# Tuning a nanobody against a CopG domain-containing protein

A helical lysine stands out at this site on a ribbon-helix-helix CopG domain-containing protein. It offers the starting nanobody a charge to pair with, a hydrogen-bond donor and a long side chain to lean against.

Target sequence: MPLLSEDQLAAEAEKRGTYRLVGVTTKLSPREVADIERLAKRRGQQRGELIRRLILDELSRDGGEPTASAELSEIVGLRLMLMNVLKPLAAGQKLTPEVFDGIMTEVKKRKKSVAIEARLEAERA

Starting nanobody: QLQLVESGGGLVQAGGSMRLSCAASRNIGSDLMGWHRQAPGKQRELVAKIWFDATDYADSVKGRFTISRDNTKNTVYLQMNSLKVEDTAVYYCAAWDFTTGLDYWGQGTQVTVSS

Computed backbone of the complex, before any changes:
Amino acid sequence: MPLLSEDQLAAEAEKRGTYRLVGVTTKLSPREVADIERLAKRRGQQRGELIRRLILDELSRDGGEPTASAELSEIVGLRLMLMNVLKPLAAGQKLTPEVFDGIMTEVKKRKKSVAIEARLEAERA
Amino acid sequence: QLQLVESGGGLVQAGGSMRLSCAASRNIGSDLMGWHRQAPGKQRELVAKIWFDATDYADSVKGRFTISRDNTKNTVYLQMNSLKVEDTAVYYCAAWDFTTGLDYWGQGTQVTVSS
């Protein structure tokens, strides 16, 4: 299956740089290929179009504002809350209601940004 | 990552006053900040701590010492009044990072109270 569609060639014969002229290849295991083909079939896409979409989606994320899922943000919020409550308690410190409210307020402010940094750090590894 | 630098220590007469400063390399408004001290031959002990609007003090300094924070200067202070010879120690600034849970310490400043 070619990576270039006939419609794209016909529509934009004069536009340089928008033509799909270059093939890029990599080798995948038979299991990986089967998984990609299953995904493509489930989404109603040709394998090449799925691969191109995934690449473009990743490039778009690289150039856009970083994000984190709501689930990751809530997990980080729980981690921040537990860490900032349990360590003082383990050290024998008393948590007043005012300190607890401060912790909860700060967790709400920070959980998304901390989650974004955690995601980016994991992706760089 | 977080750097803490103490200043303001020195020699003072018993009954006198002194203010220590701890300059942080970033905003510390949400961190648990504290002052500890270590007298010769003794273990390091907590003197005062501040977290958000809450303060707490060791019994030996209540009523004499006051911890405060200026978030615009990223600085924590320890105002020490009615100083006693037994307050003689190296005083350390400490921070507990809200996000990472890591502890940070300054290098300390000497306070010597003479009679």

All structures and binding outcomes here are computed, not measured. Numbering runs sequentially along each chain, and residues belong to the nanobody unless marked as the target's.

That lysine, target K87, initially meets W96, D103 and the G101 backbone in CDR3. Nearby, F98 lies between target N84 and the helix bearing target I103 and R110. The same helix meets T99, S30 in CDR1, and W51 and F52 in CDR2. Each variant is built on the parent sequence, the best design so far, which changes only when a variant improves on it.

1. For G101E, predicted binding to the target is lower. The glycine backbone hydrogen-bonds to target K87, while the variant has no reliable pose. Glutamate may be poorly suited to the nonpolar surface of target L80 and M83 nearby.

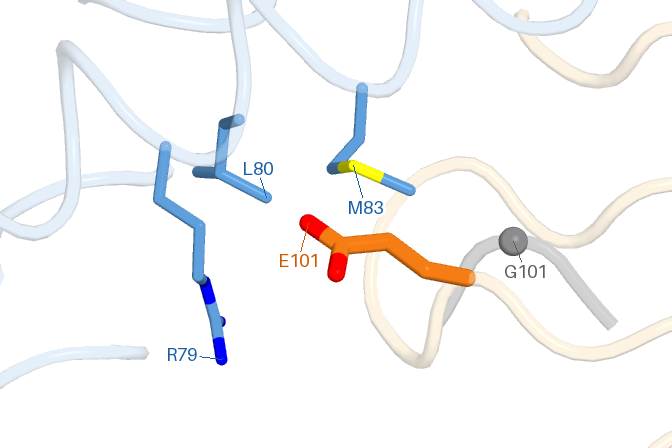
G101E is shown with target R79, L80 and M83, with the old residue gray, the new one orange and the target blue. Throughout, dashed lines are the polar contacts of just the one model drawn; a bond that most other predictions lack is treated as absent in the text.

2. The W51L+F98L+T99F variant's modelled engagement likely fades sharply. It replaces two broadly packed aromatic residues and removes the hydroxyl of T99, which hydrogen-bonds to target R110. No dependable pose emerges, and the three effects cannot be separated.

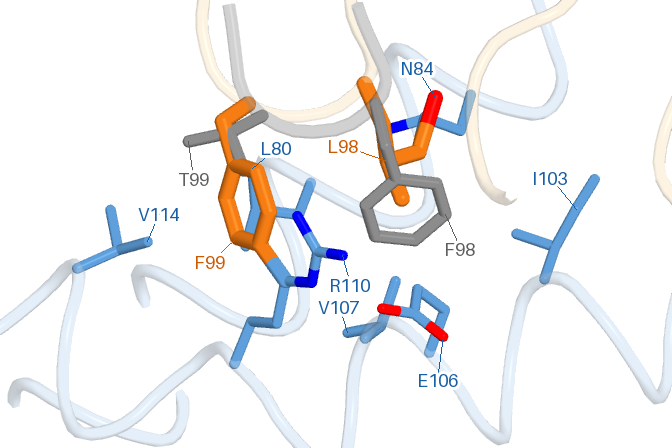
F98L and T99F are shown with target N84, I103, R110 and V114.

3. It seems from the prediction that S30K+F52N+D103G binds much less strongly than the parent sequence. Its placement is uncertain, but each mutation has a plausible cost. Lysine brings positive charge near target R110, asparagine replaces a ring resting on target G102 and I103, and glycine cannot form the salt bridge to target K87.

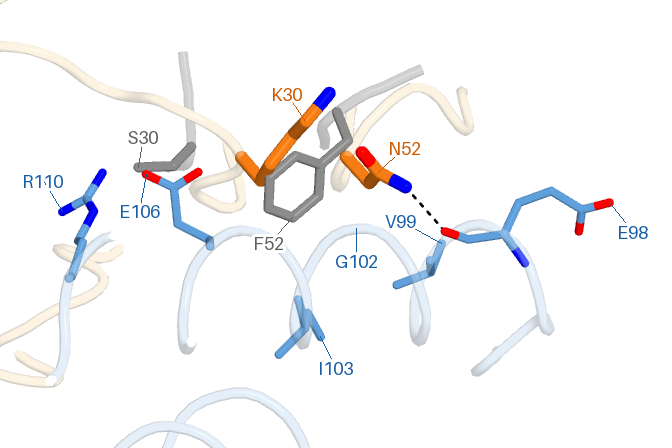
F52N and S30K appear beside target G102, I103, E106 and R110.

4. For S30H+W51A+W96T, computed binding is lower. Both tryptophans cover target N84 and P88, and S30 hydrogen-bonds to target R110. Smaller replacements for the rings probably leave surface uncovered, though no trustworthy pose confirms this.

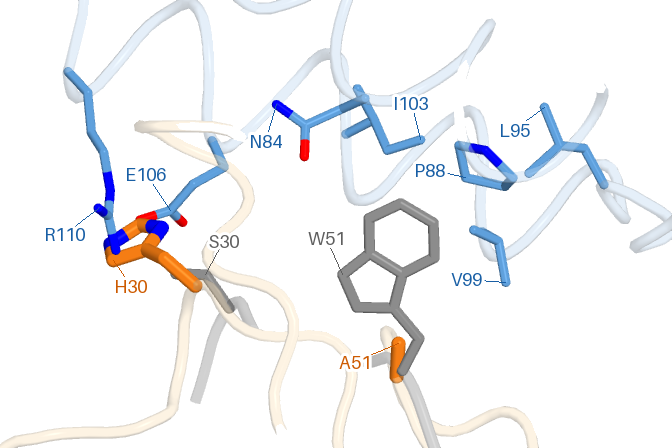
W51A and S30H are overlaid on the parent pose near target P88, I103 and R110.

5. The F98L variant's predicted engagement likely fades steeply. Phenylalanine nestles among target N84, I103, E106, V107 and R110, whereas the leucine variant finds no clear placement. Leucine is also hydrophobic, so this isolated change suggests that the ring's size and flatness matter.

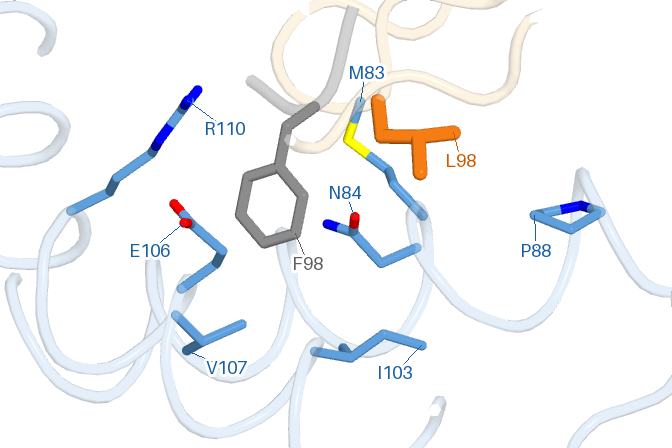
F98L is shown among target N84, I103, V107 and R110.

6. It seems that T100I binds less strongly than the parent sequence in the model. T100 only grazes target M83, and the variant's pose is unresolved, so contacts do not explain the loss.

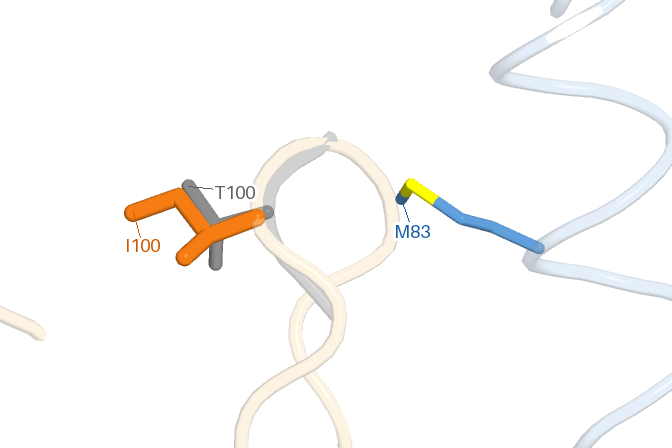
T100I appears beside target M83.

7. For W51F+A54V, predicted binding is higher. F51 keeps the tryptophan's contacts with target P88, V99 and I103, trading target N84 for Q93 and L95. V54 rests on target V99, which alanine only brushes, and K49 gains a hydrogen bond to the target A91 backbone. A smaller ring and a larger neighbor may fit this largely nonpolar patch better together. Both mutations join the parent sequence.

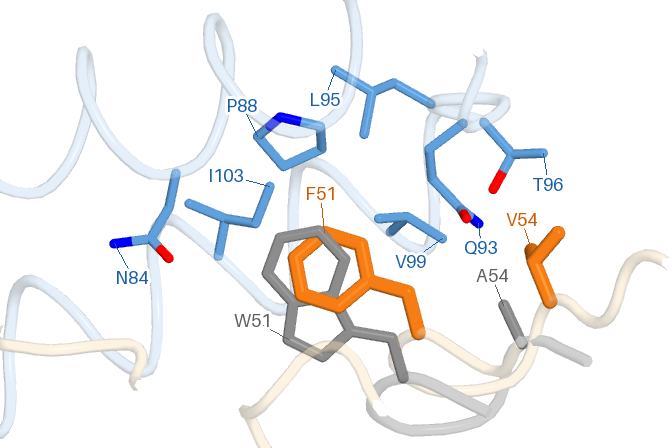
W51F and A54V are shown with target P88, Q93, L95 and V99.

8. The T99E+G101K variant's computed engagement likely fades markedly. T99 hydrogen-bonds to target R110 and touches target V114. Glutamate might seem a natural partner for that arginine, but it may fit poorly, or the new lysine may repel target R79. There is no reliable pose to distinguish these possibilities.

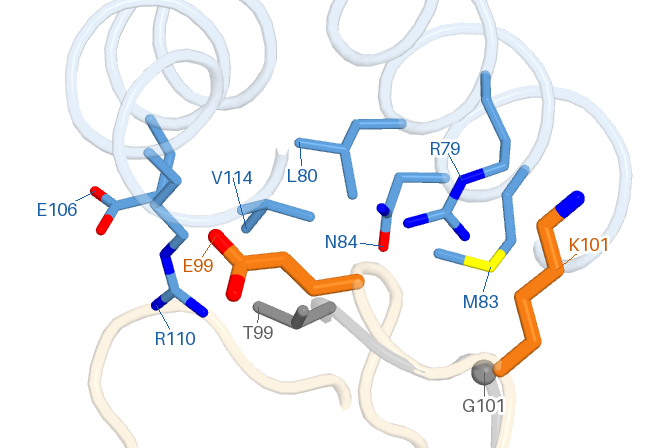
T99E and G101K are overlaid on the parent pose near target R79, R110 and V114.

9. It seems from the model that L32F binds more strongly than the parent sequence. In CDR1, leucine scarcely reaches target Q93, while phenylalanine lies against target P88, A91 and Q93. The ring probably fills spare room where the target helix gives way to a loop. L32F is carried forward.

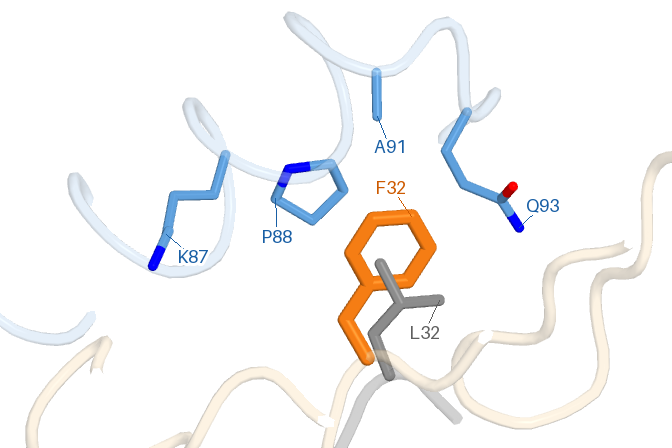
L32F appears with target K87, P88, A91 and Q93.

10. For F32I, predicted binding is lower. Isoleucine retains only the contact with target P88. K49 also loses its bond to target A91, and F51 leaves target Q93 and L95. Like leucine, isoleucine appears to lack the ring's reach.

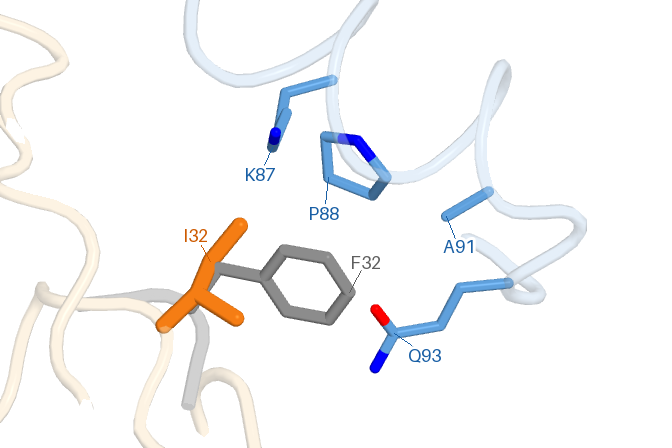
F32I appears with target K87, P88, A91 and Q93.

11. The I28V+G29S+G101L variant's modelled engagement likely fades greatly. I28 and G29 make no consistent target contact, G101 now only skims target M83 and K87, and the variant has no settled pose. An altered CDR1 shape is conceivable, but the contacts identify no cause.

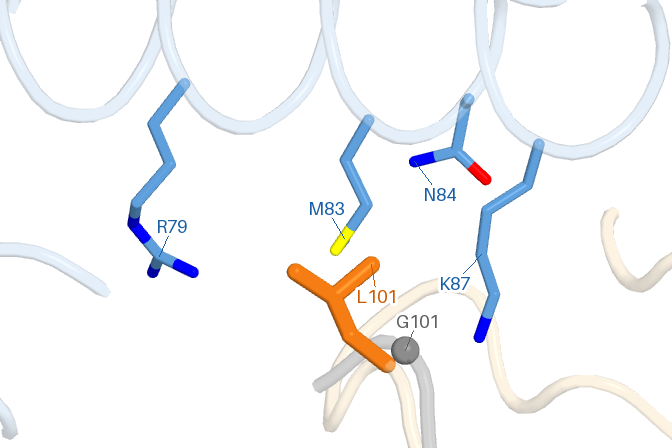
G101L is overlaid on the parent pose near target R79, M83 and K87.

12. It seems from the prediction that K49N+F98N binds far less strongly than the parent sequence. N98 keeps the backbone bond to target N84 and adds a hydrogen bond to target R110, but forfeits the ring's packing. N49 bonds to target Q93 instead of A91, and the D103 salt bridge disappears. The new polar contacts apparently cannot repay these losses.

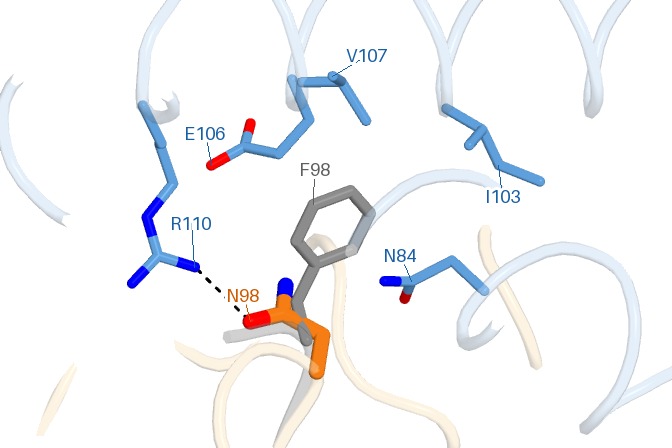
F98N is shown among target N84, I103, V107 and R110.

13. For F98L+D103Y, computed binding is much lower. The variant lacks both the ring at 98 and the charge that pairs with target K87, and cannot be placed reliably. F98L is already costly alone, so the tyrosine's share is unknown.

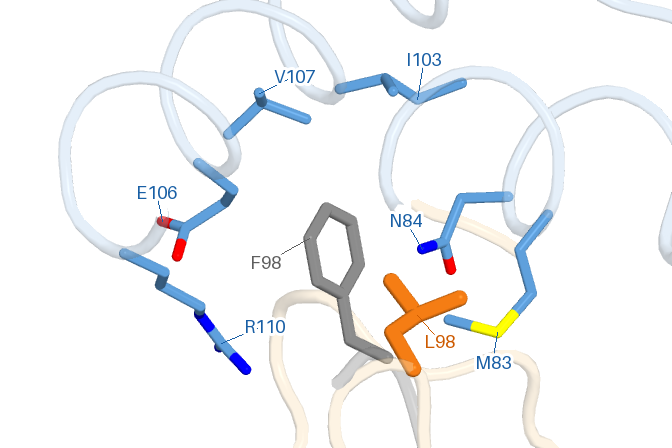
F98L is overlaid on the parent pose among target N84, I103 and V107.

14. The V54F+T99V variant's predicted engagement likely fades. Valine at 99 still touches target V114 and gains a backbone bond to target R79, but loses the hydrogen bond to target R110. F54 extends to target E98, while F32 leaves target P88, A91 and Q93 for I103. Either the missing hydroxyl or this rearrangement could be responsible.

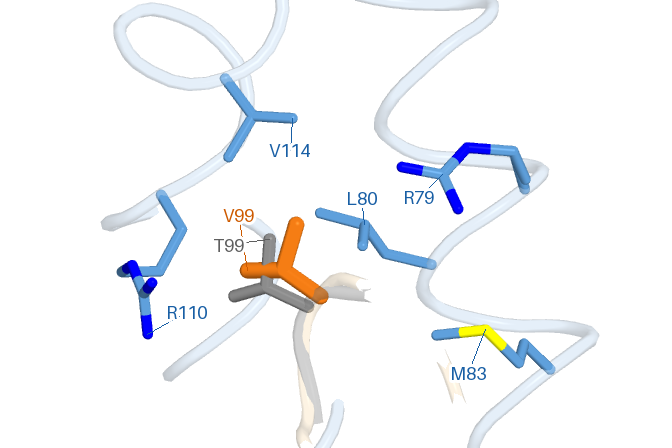
T99V appears with target R79, R110 and V114.

15. It seems that F98Y binds much less strongly than the parent sequence in the model. Tyrosine adds only a hydroxyl, yet no convincing pose remains. The space beside target I103 and V107 may be too tight or too nonpolar for it.

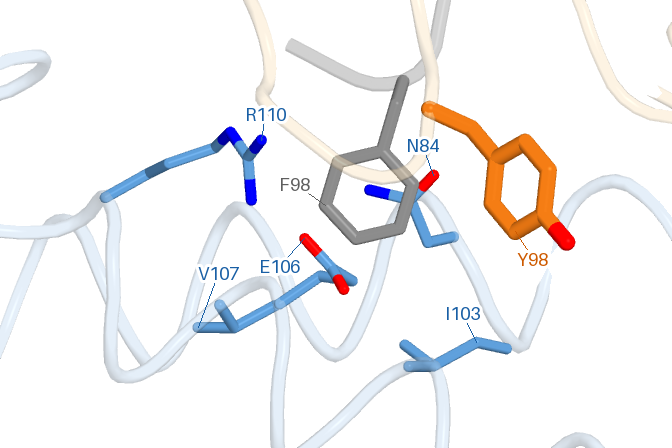
F98Y is shown among target N84, I103, V107 and R110.

16. For D53N+G101L+L102R, predicted binding is higher. L101 settles on target R79, L80 and M83, where glycine offers little contact. W96 gains a hydrogen bond to target N84 and K49 reaches target G92, though F51 leaves target L95. Positions 53 and 102 have no persistent target contact before or after. Leucine's packing is a plausible contributor, but it is never tested alone and fares poorly alongside I28V+G29S. All three mutations are kept.

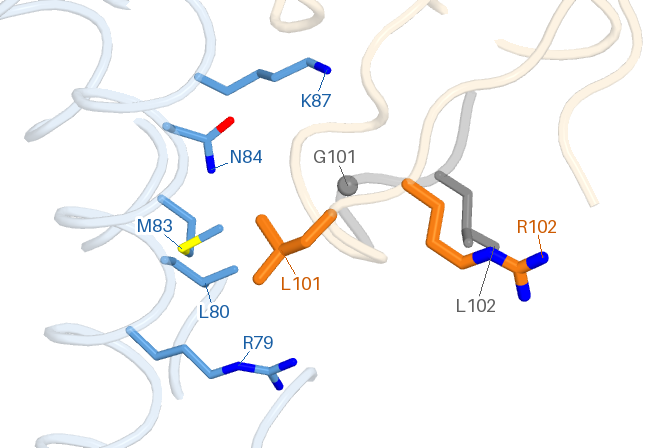
G101L and L102R are shown with target R79, L80, M83 and K87.

The best design carries L32F+W51F+D53N+A54V+G101L+L102R and is predicted to bind far better than the starting nanobody, with a confidently modelled interface.

Final sequence: QLQLVESGGGLVQAGGSMRLSCAASRNIGSDFMGWHRQAPGKQRELVAKIFFNVTDYADSVKGRFTISRDNTKNTVYLQMNSLKVEDTAVYYCAAWDFTTLRDYWGQGTQVTVSS

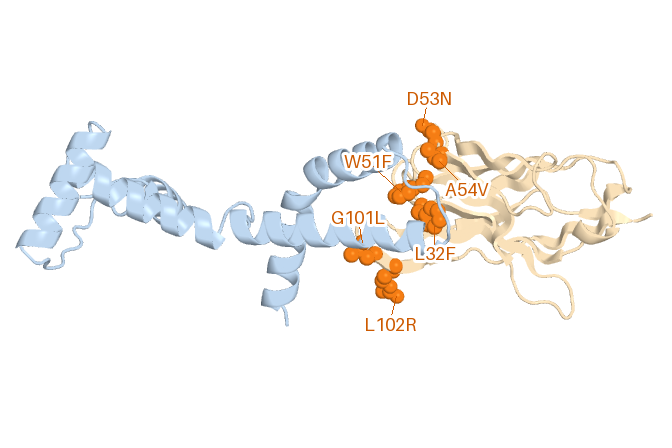
The final complex shows the target in pale blue and the nanobody in pale orange, with side chains that differ from the start as orange spheres.

The predictions favor a closely fitted aromatic core. Position 98 prefers phenylalanine against target I103 and V107, and phenylalanines at 32 and 51 cover target P88 and Q93, supported by F52 and W96. At the edges, the favored design places medium-sized hydrophobic residues: V54 on target V99, and L101 on target L80 and M83. It also retains polar partners: S30 and T99 for target R110, K49 for the target A91 backbone, and D103 for target K87.

The predictions disfavor shrinking or hydroxylating F98, exchanging its packing for hydrogen bonds, and putting leucine or isoleucine at 32. Charged residues at 101 and replacements for T99 also look unfavorable, although most of that evidence comes from combined mutations.